Designing a minibinder for prefoldin subunit alpha

We start with an 83-residue minibinder that rests three of its helices against prefoldin subunit alpha from Methanotorris.

Target sequence: MNEEEIRQKLAVLETYNQQIQKLQEELVNIGLMKNEINKAIETLEGIKENDEVLFPIGAGAFVKAKVLEKDKVIVGIGANIFVDKNIDEVIKEFKKSVEDIEKAEAKGKEQIENTIKVARKIQKELEKELARIQKEQQEQQQK

Starting design: SSSNVTLSTFVILFAEVKFPTPEEKKEFVEDIFELREEVNALGNSDDAETKAKKAELIEKFLKKYAKQAASAILLLNIVLQPN

Structure prediction before any mutation:
Amino acid sequence: MNEEEIRQKLAVLETYNQQIQKLQEELVNIGLMKNEINKAIETLEGIKENDEVLFPIGAGAFVKAKVLEKDKVIVGIGANIFVDKNIDEVIKEFKKSVEDIEKAEAKGKEQIENTIKVARKIQKELEKELARIQKEQQEQQQK
Amino acid sequence: SSSNVTLSTFVILFAEVKFPTPEEKKEFVEDIFELREEVNALGNSDDAETKAKKAELIEKFLKKYAKQAASAILLLNIVLQPN
């Protein structure tokens, strides 16, 4: 392997490392979204079963509240626009969103694993070449 | 920028949404980003007239993609974030 080939492989390896890091960041983001939606599902299911609920006010604190309308939920549809939807429909839609996120998480993890395997092969090739060069230099110096 | 992060999140989630045809899937992408441009063009005012115009655009989009309503709402909340 000549110097130009080594340089090209180092550039490819850096590209793979950047791709891995970016995808890891995205998996964190969609994981947080999933956790928030799952908490919303639990809350909505609890609203159906109880007259009183705990309303989070931040910093780990809650107030007791009664829900004015148990059968309707105000849902954001983007750009700070909100619509009324039936609670059973919202639970169903949120569960579907969790399914979509879980499929995306599985595919993202598979892509990370595949990219890591390719990057490791390149890294091992570079390590073997560096070891070969060091051995040649040591043999020349011990003459 | 934050728009690059939003686009990356959109891509990873959108890949798992089911459509009857690849053509409809492509049209969805074109439509949701065109919707974003239309909503952005209305500005950031919170007045009732501006909100009604934004709501009309978003509801028209959701009506077109009623079969993907859950996925469309999820993706809209990613694409149409407040400033």

Every structure and outcome here is a computed estimate, plausible but never measured.

Binder helix 1 lies along the target's helices, from E26 to A104. Helix 3 covers I77 and I81 on the target's strands, and helix 4 spans both regions. Each round mutates the current lead, initially this design.

Q: What does S8G+T9I+K54E+P82H do?

A: It ranks far lower. In the lead, S8 and T9 meet target E26, T9 through hydrogen bonds, while K54 and P82 touch target I81 and N80. The variant cannot be placed reliably, so its contacts are unknown.

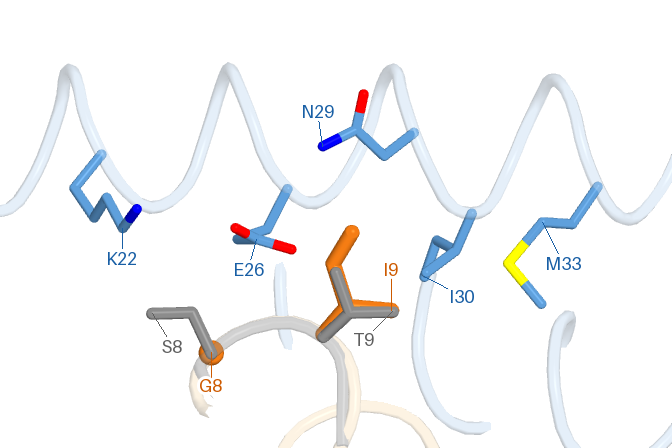
T9I and S8G on the earlier pose near target K22, E26 and I30, with old side chains gray, new ones orange and target residues blue. Dashes in these pictures mark polar contacts in a single prediction; the text counts only contacts that most of the models share.

Q: How about N4S+I58V+I73E+L74F?

A: A much weaker binder is expected, with no dependable pose. Binder I58 and I73 originally cover target I77, so shrinking one and charging the other may spoil a hydrophobic patch.

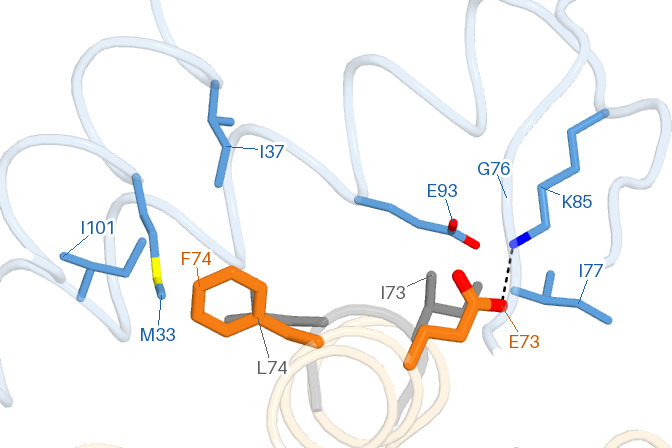
L74F and I73E near target M33, I37 and I77.

Q: And A70T+S71D+L76P+P82L?

A: Predicted binding falls sharply, and the placement is uncertain. The lead's S71 hydrogen-bonds to target D100, which aspartate could repel, and proline may disrupt binder helix 4.

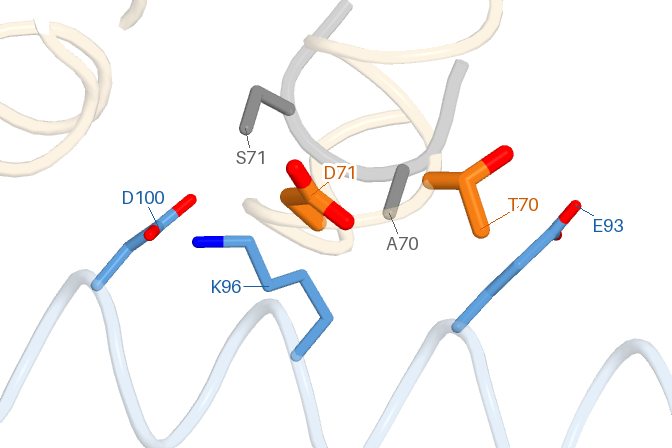
A70T and S71D on the earlier pose, beside target E93, K96 and D100.

Q: Where does T9A+E16L+L74F+N77V land?

A: Far below the lead, without a trustworthy pose. Alanine and valine lack the polar groups that T9 offers target E26 and N77 offers the backbone of target G76 and G78, which may contribute.

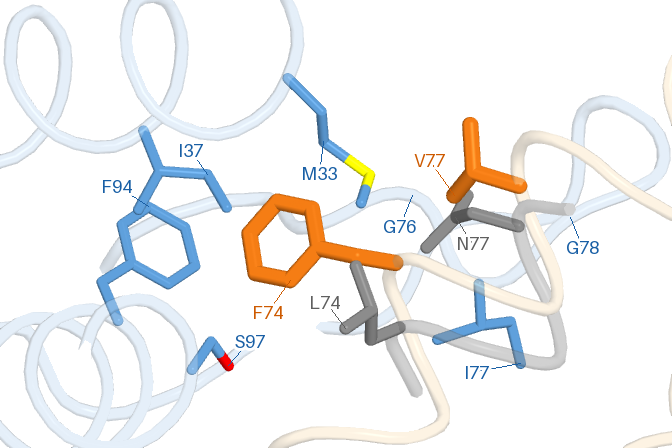
L74F and N77V near target M33, G76 and G78.

Q: What follows from V5F+L76W?

A: The modelled interaction gets weaker. Binder position 5 stays peripheral, while W76 hydrogen-bonds to the backbone of target I77, a residue leucine only grazed. Losing a T9 hydrogen bond to target E26 and some packing on target I81 may outweigh this and other gains.

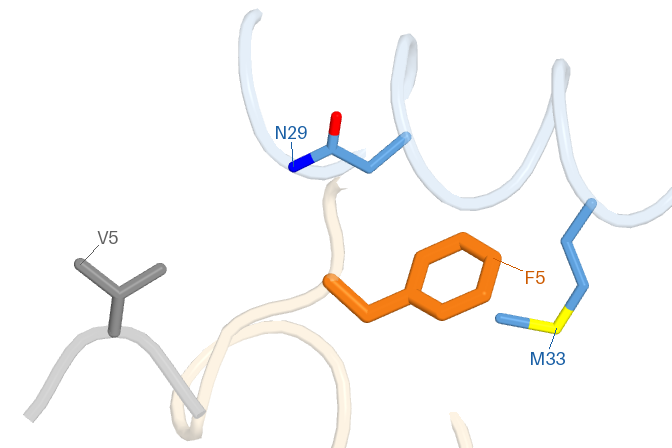
V5F near target N29 and M33, with the old binder laid onto the new pose.

Q: What happens with I58N+L62R+L76E+I78E?

A: It ranks far lower, and no clear complex emerges. The lead's I58 and L62 rest on target I77, and its I78 on target M33; polar replacements probably suit these greasy partners poorly.

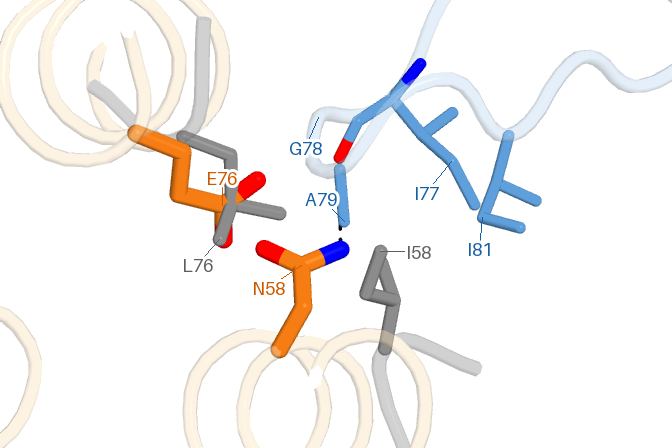
I58N and L76E near target I77, G78 and I81.

Q: How does S8M+E16G+A70G+L76E fare?

A: It is predicted to diminish binding greatly, leaving the pose unresolved. Glycine removes the side chains that met target K103 and A104 (binder E16) and target E93 and K96 (binder A70), and may loosen both helices.

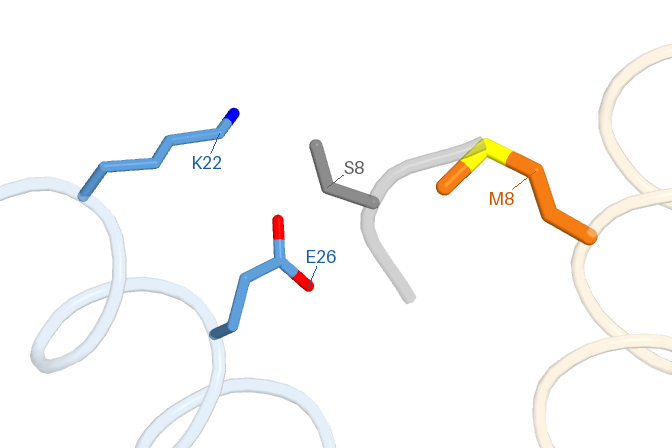
S8M on the earlier pose, beside target K22 and E26.

Q: What of E16L+A70L+S71T+I73V?

A: This ranks much lower. All four positions touch the target in the lead, and valine might reach target I77 less well, but without a reliable pose the cause stays open.

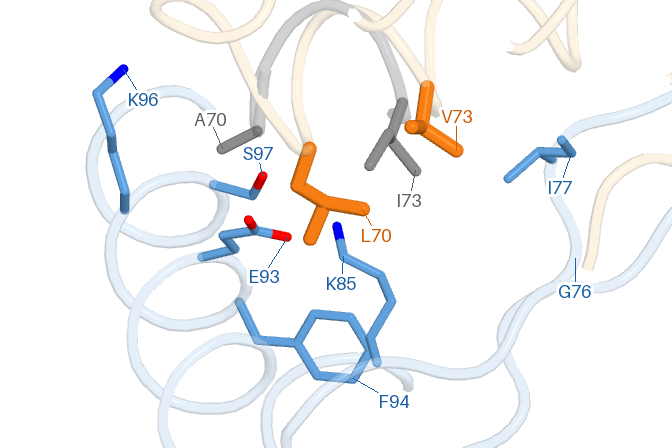
A70L and I73V near target I77, E93 and K96.

Q: What does V5I+N77D bring?

A: A far weaker modelled interaction, with no settled placement. Binder V5 hardly meets the target, so suspicion falls on aspartate, which cannot donate hydrogen bonds to the target backbone as asparagine can.

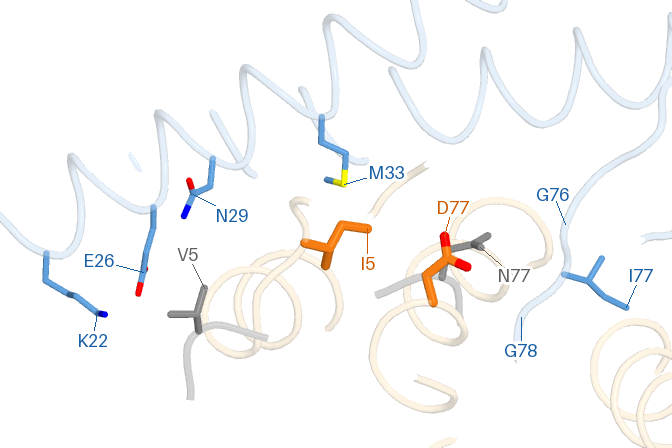
N77D and V5I with target E26, G76 and G78.

Q: And E16F+N77T?

A: Expected binding drops steeply, and the pose is again doubtful. Threonine may be too short to reach target G76 and G78, although phenylalanine near target K103 could also be responsible.

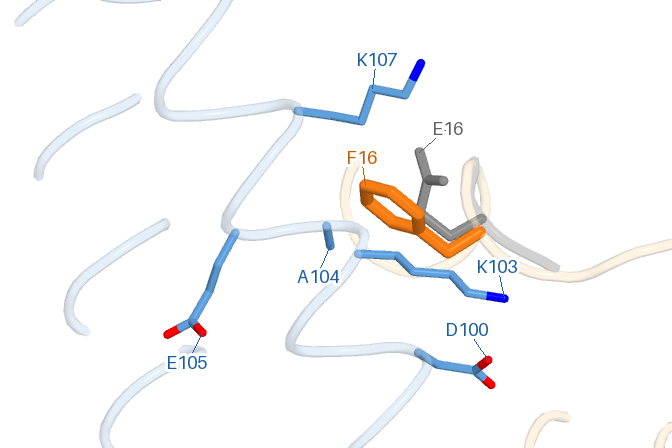
E16F on the earlier pose, near target K103, A104 and K107.

Q: How does T9N+A70L+L74R+L80I compare?

A: It ranks far lower and cannot be positioned with confidence. Arginine may sit badly by target M33, I37 and I101, which L74 brushes, and isoleucine may disturb L80's backbone hydrogen bond with target A79.

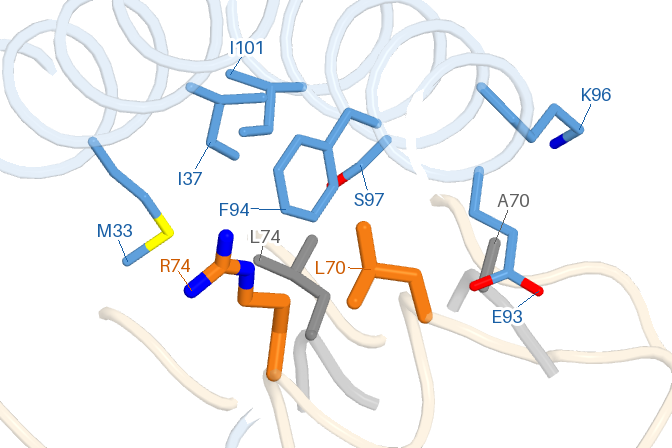
A70L and L74R near target M33, E93 and I101.

Q: What about T6S+T9I+A55K+S71T?

A: It is predicted to boost binding greatly and becomes the current lead. S6 hydrogen-bonds to target K22 and E26, whereas T6 had no steady partner, and I9 trades threonine's hydrogen bonds for packing on that pair. K55 lies against target I81, which alanine scarcely reached, and T71 keeps the bond to target D100.

Binder helix 1 appears to shift: F10 now meets target E26 and N29, F14 meets target M33, and L13 moves to target K107. No single mutation can take the credit, and T9I and S71T each appeared earlier in a losing combination.

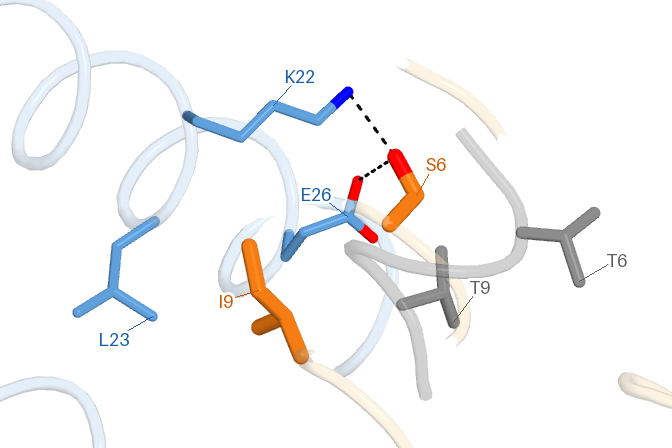
T9I and T6S near target K22, L23 and E26, with the old binder laid onto the new pose.

Q: What does L13A+F14W+K18W+K55R do to this lead?

A: The modelled interaction gets much weaker. A13 lets go of target K107, W14 loses target M33, and W18 replaces a salt bridge to target D100 with a hydrogen bond. R55 still touches target I81, so the helix 1 losses seem the likelier cause.

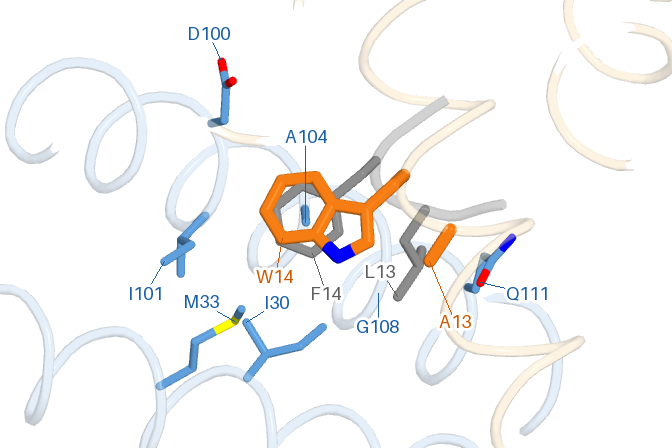
F14W and L13A near target M33, D100 and A104.

Q: Where does L13E+V17L+E59L+T71K rank?

A: Lower, although K71 turns a hydrogen bond with target D100 into a salt bridge. E13 only skims target K107, and L17 keeps target K103 but drops valine's contacts with D100 and A104. Binder position 59 remains marginal, so lost packing plausibly dominates.

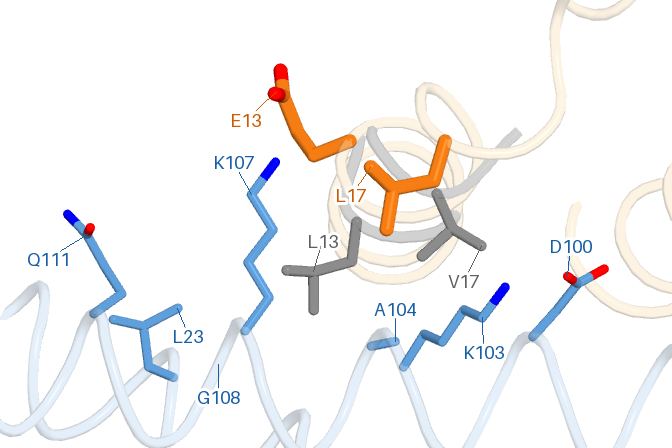
V17L and L13E near target K103, A104 and K107.

Q: What comes of V17E+L76I?

A: A much weaker binder is expected. E17 gains salt bridges to target K103 and K107 but stops packing on target D100 and A104, while position 76 stays at the fringe. Contacts with target N29, M33 and A79 also go, and the new charge pairs apparently cannot compensate.

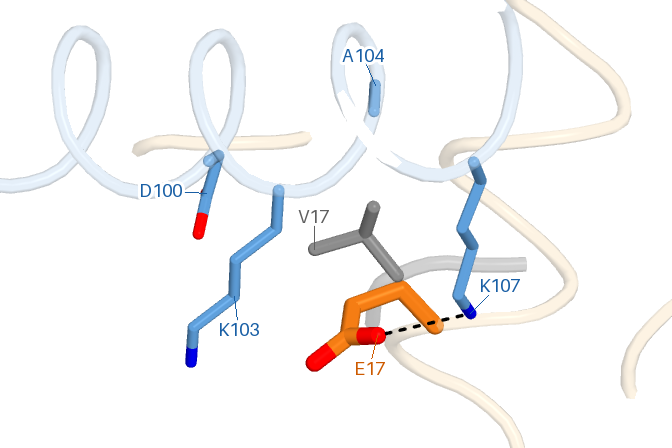
V17E among target D100, K103, A104 and K107.

Q: And K18I+K55E+L76F+N77L?

A: It ranks far lower. I18 gives up the salt bridge to target D100, and L77 exchanges hydrogen bonds to the target backbone for contact with target I77. E55 retains target I81 and F76 settles on target G78, seemingly too little to offset those polar losses.

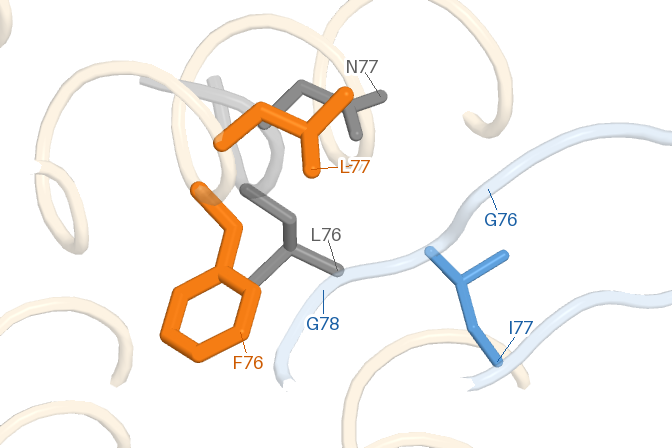
N77L and L76F beside target G76, I77 and G78.

Q: How does L13M+F14L+V17M+I58Q fare?

A: Predicted binding is about unchanged, and the lead stays. M13 adds target G108, M17 keeps valine's partners, and Q58 swaps packing on target I77 for hydrogen bonds to the backbone there. L14 retains only target D100, so gains and losses may cancel.

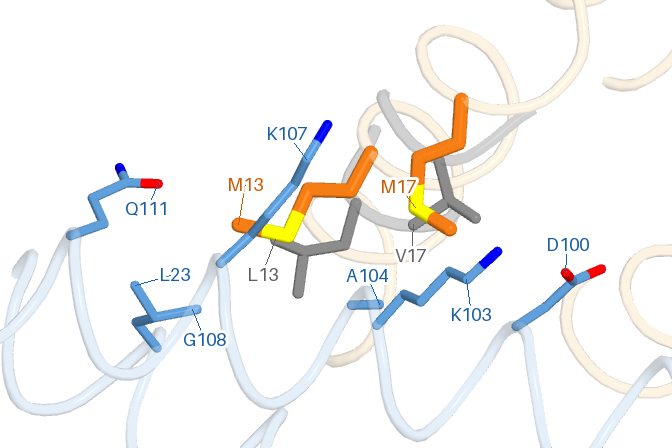
V17M and L13M near target D100, A104, K107 and G108.

Q: What happens with F10I+L74M?

A: It ranks higher and becomes the current lead. F10 touched target E26, N29, I30 and M33, whereas I10 keeps only E26. M74 holds target M33 and I101 as leucine did, and binder F14 leaves M33. These contacts do not explain the improvement.

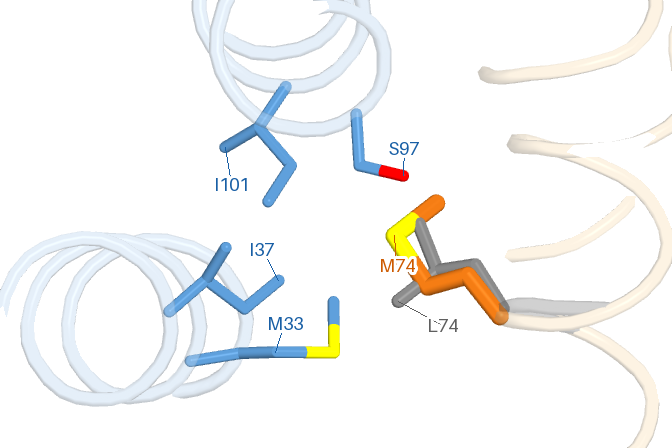
L74M near target M33, I37, S97 and I101.

The best design overall carries T6S+T9I+F10I+A55K+S71T+L74M and ranks far above the start, with a confidently predicted interface.

Final design: SSSNVSLSIIVILFAEVKFPTPEEKKEFVEDIFELREEVNALGNSDDAETKAKKKELIEKFLKKYAKQAATAIMLLNIVLQPN

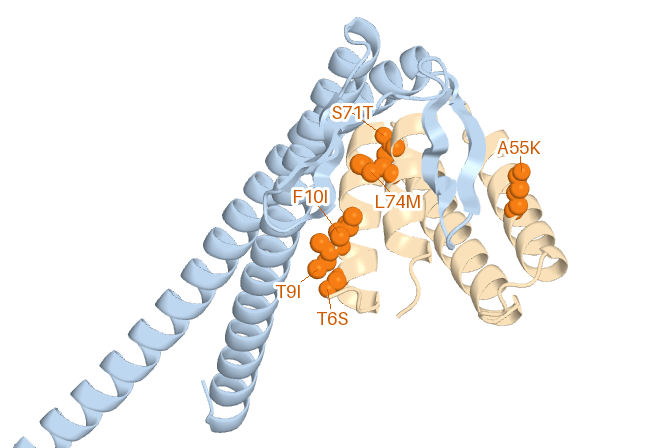
The final complex, target pale blue and binder pale orange, with side chains that differ from the start as orange spheres.

On the target's helices, the predictions favor a small hydrogen-bonding residue at binder position 6 and aliphatic ones at 9 and 10, around target K22 and E26. They favor nonpolar side chains at 13, 14 and 17 along target D100 to K107, with binder K18 and T71 bonding to D100, and binder M74 and I78 covering target M33.

On the target's strands, they favor asparagine at binder position 77 for bonding to the backbone, with L80 packed nearby. Hydrophobic side chains at binder 58, 62 and 73 cover target I77, though glutamine at 58 is tolerated in one combination, and lysines at 51, 54 and 55 rest on target I81.

The predictions disfavor combinations that replace binder N77, put charges at the hydrophobic contacts, add glycine or proline to helices, or trade packing for new salt bridges. Because the mutations always come in groups, each of these preferences remains an inference.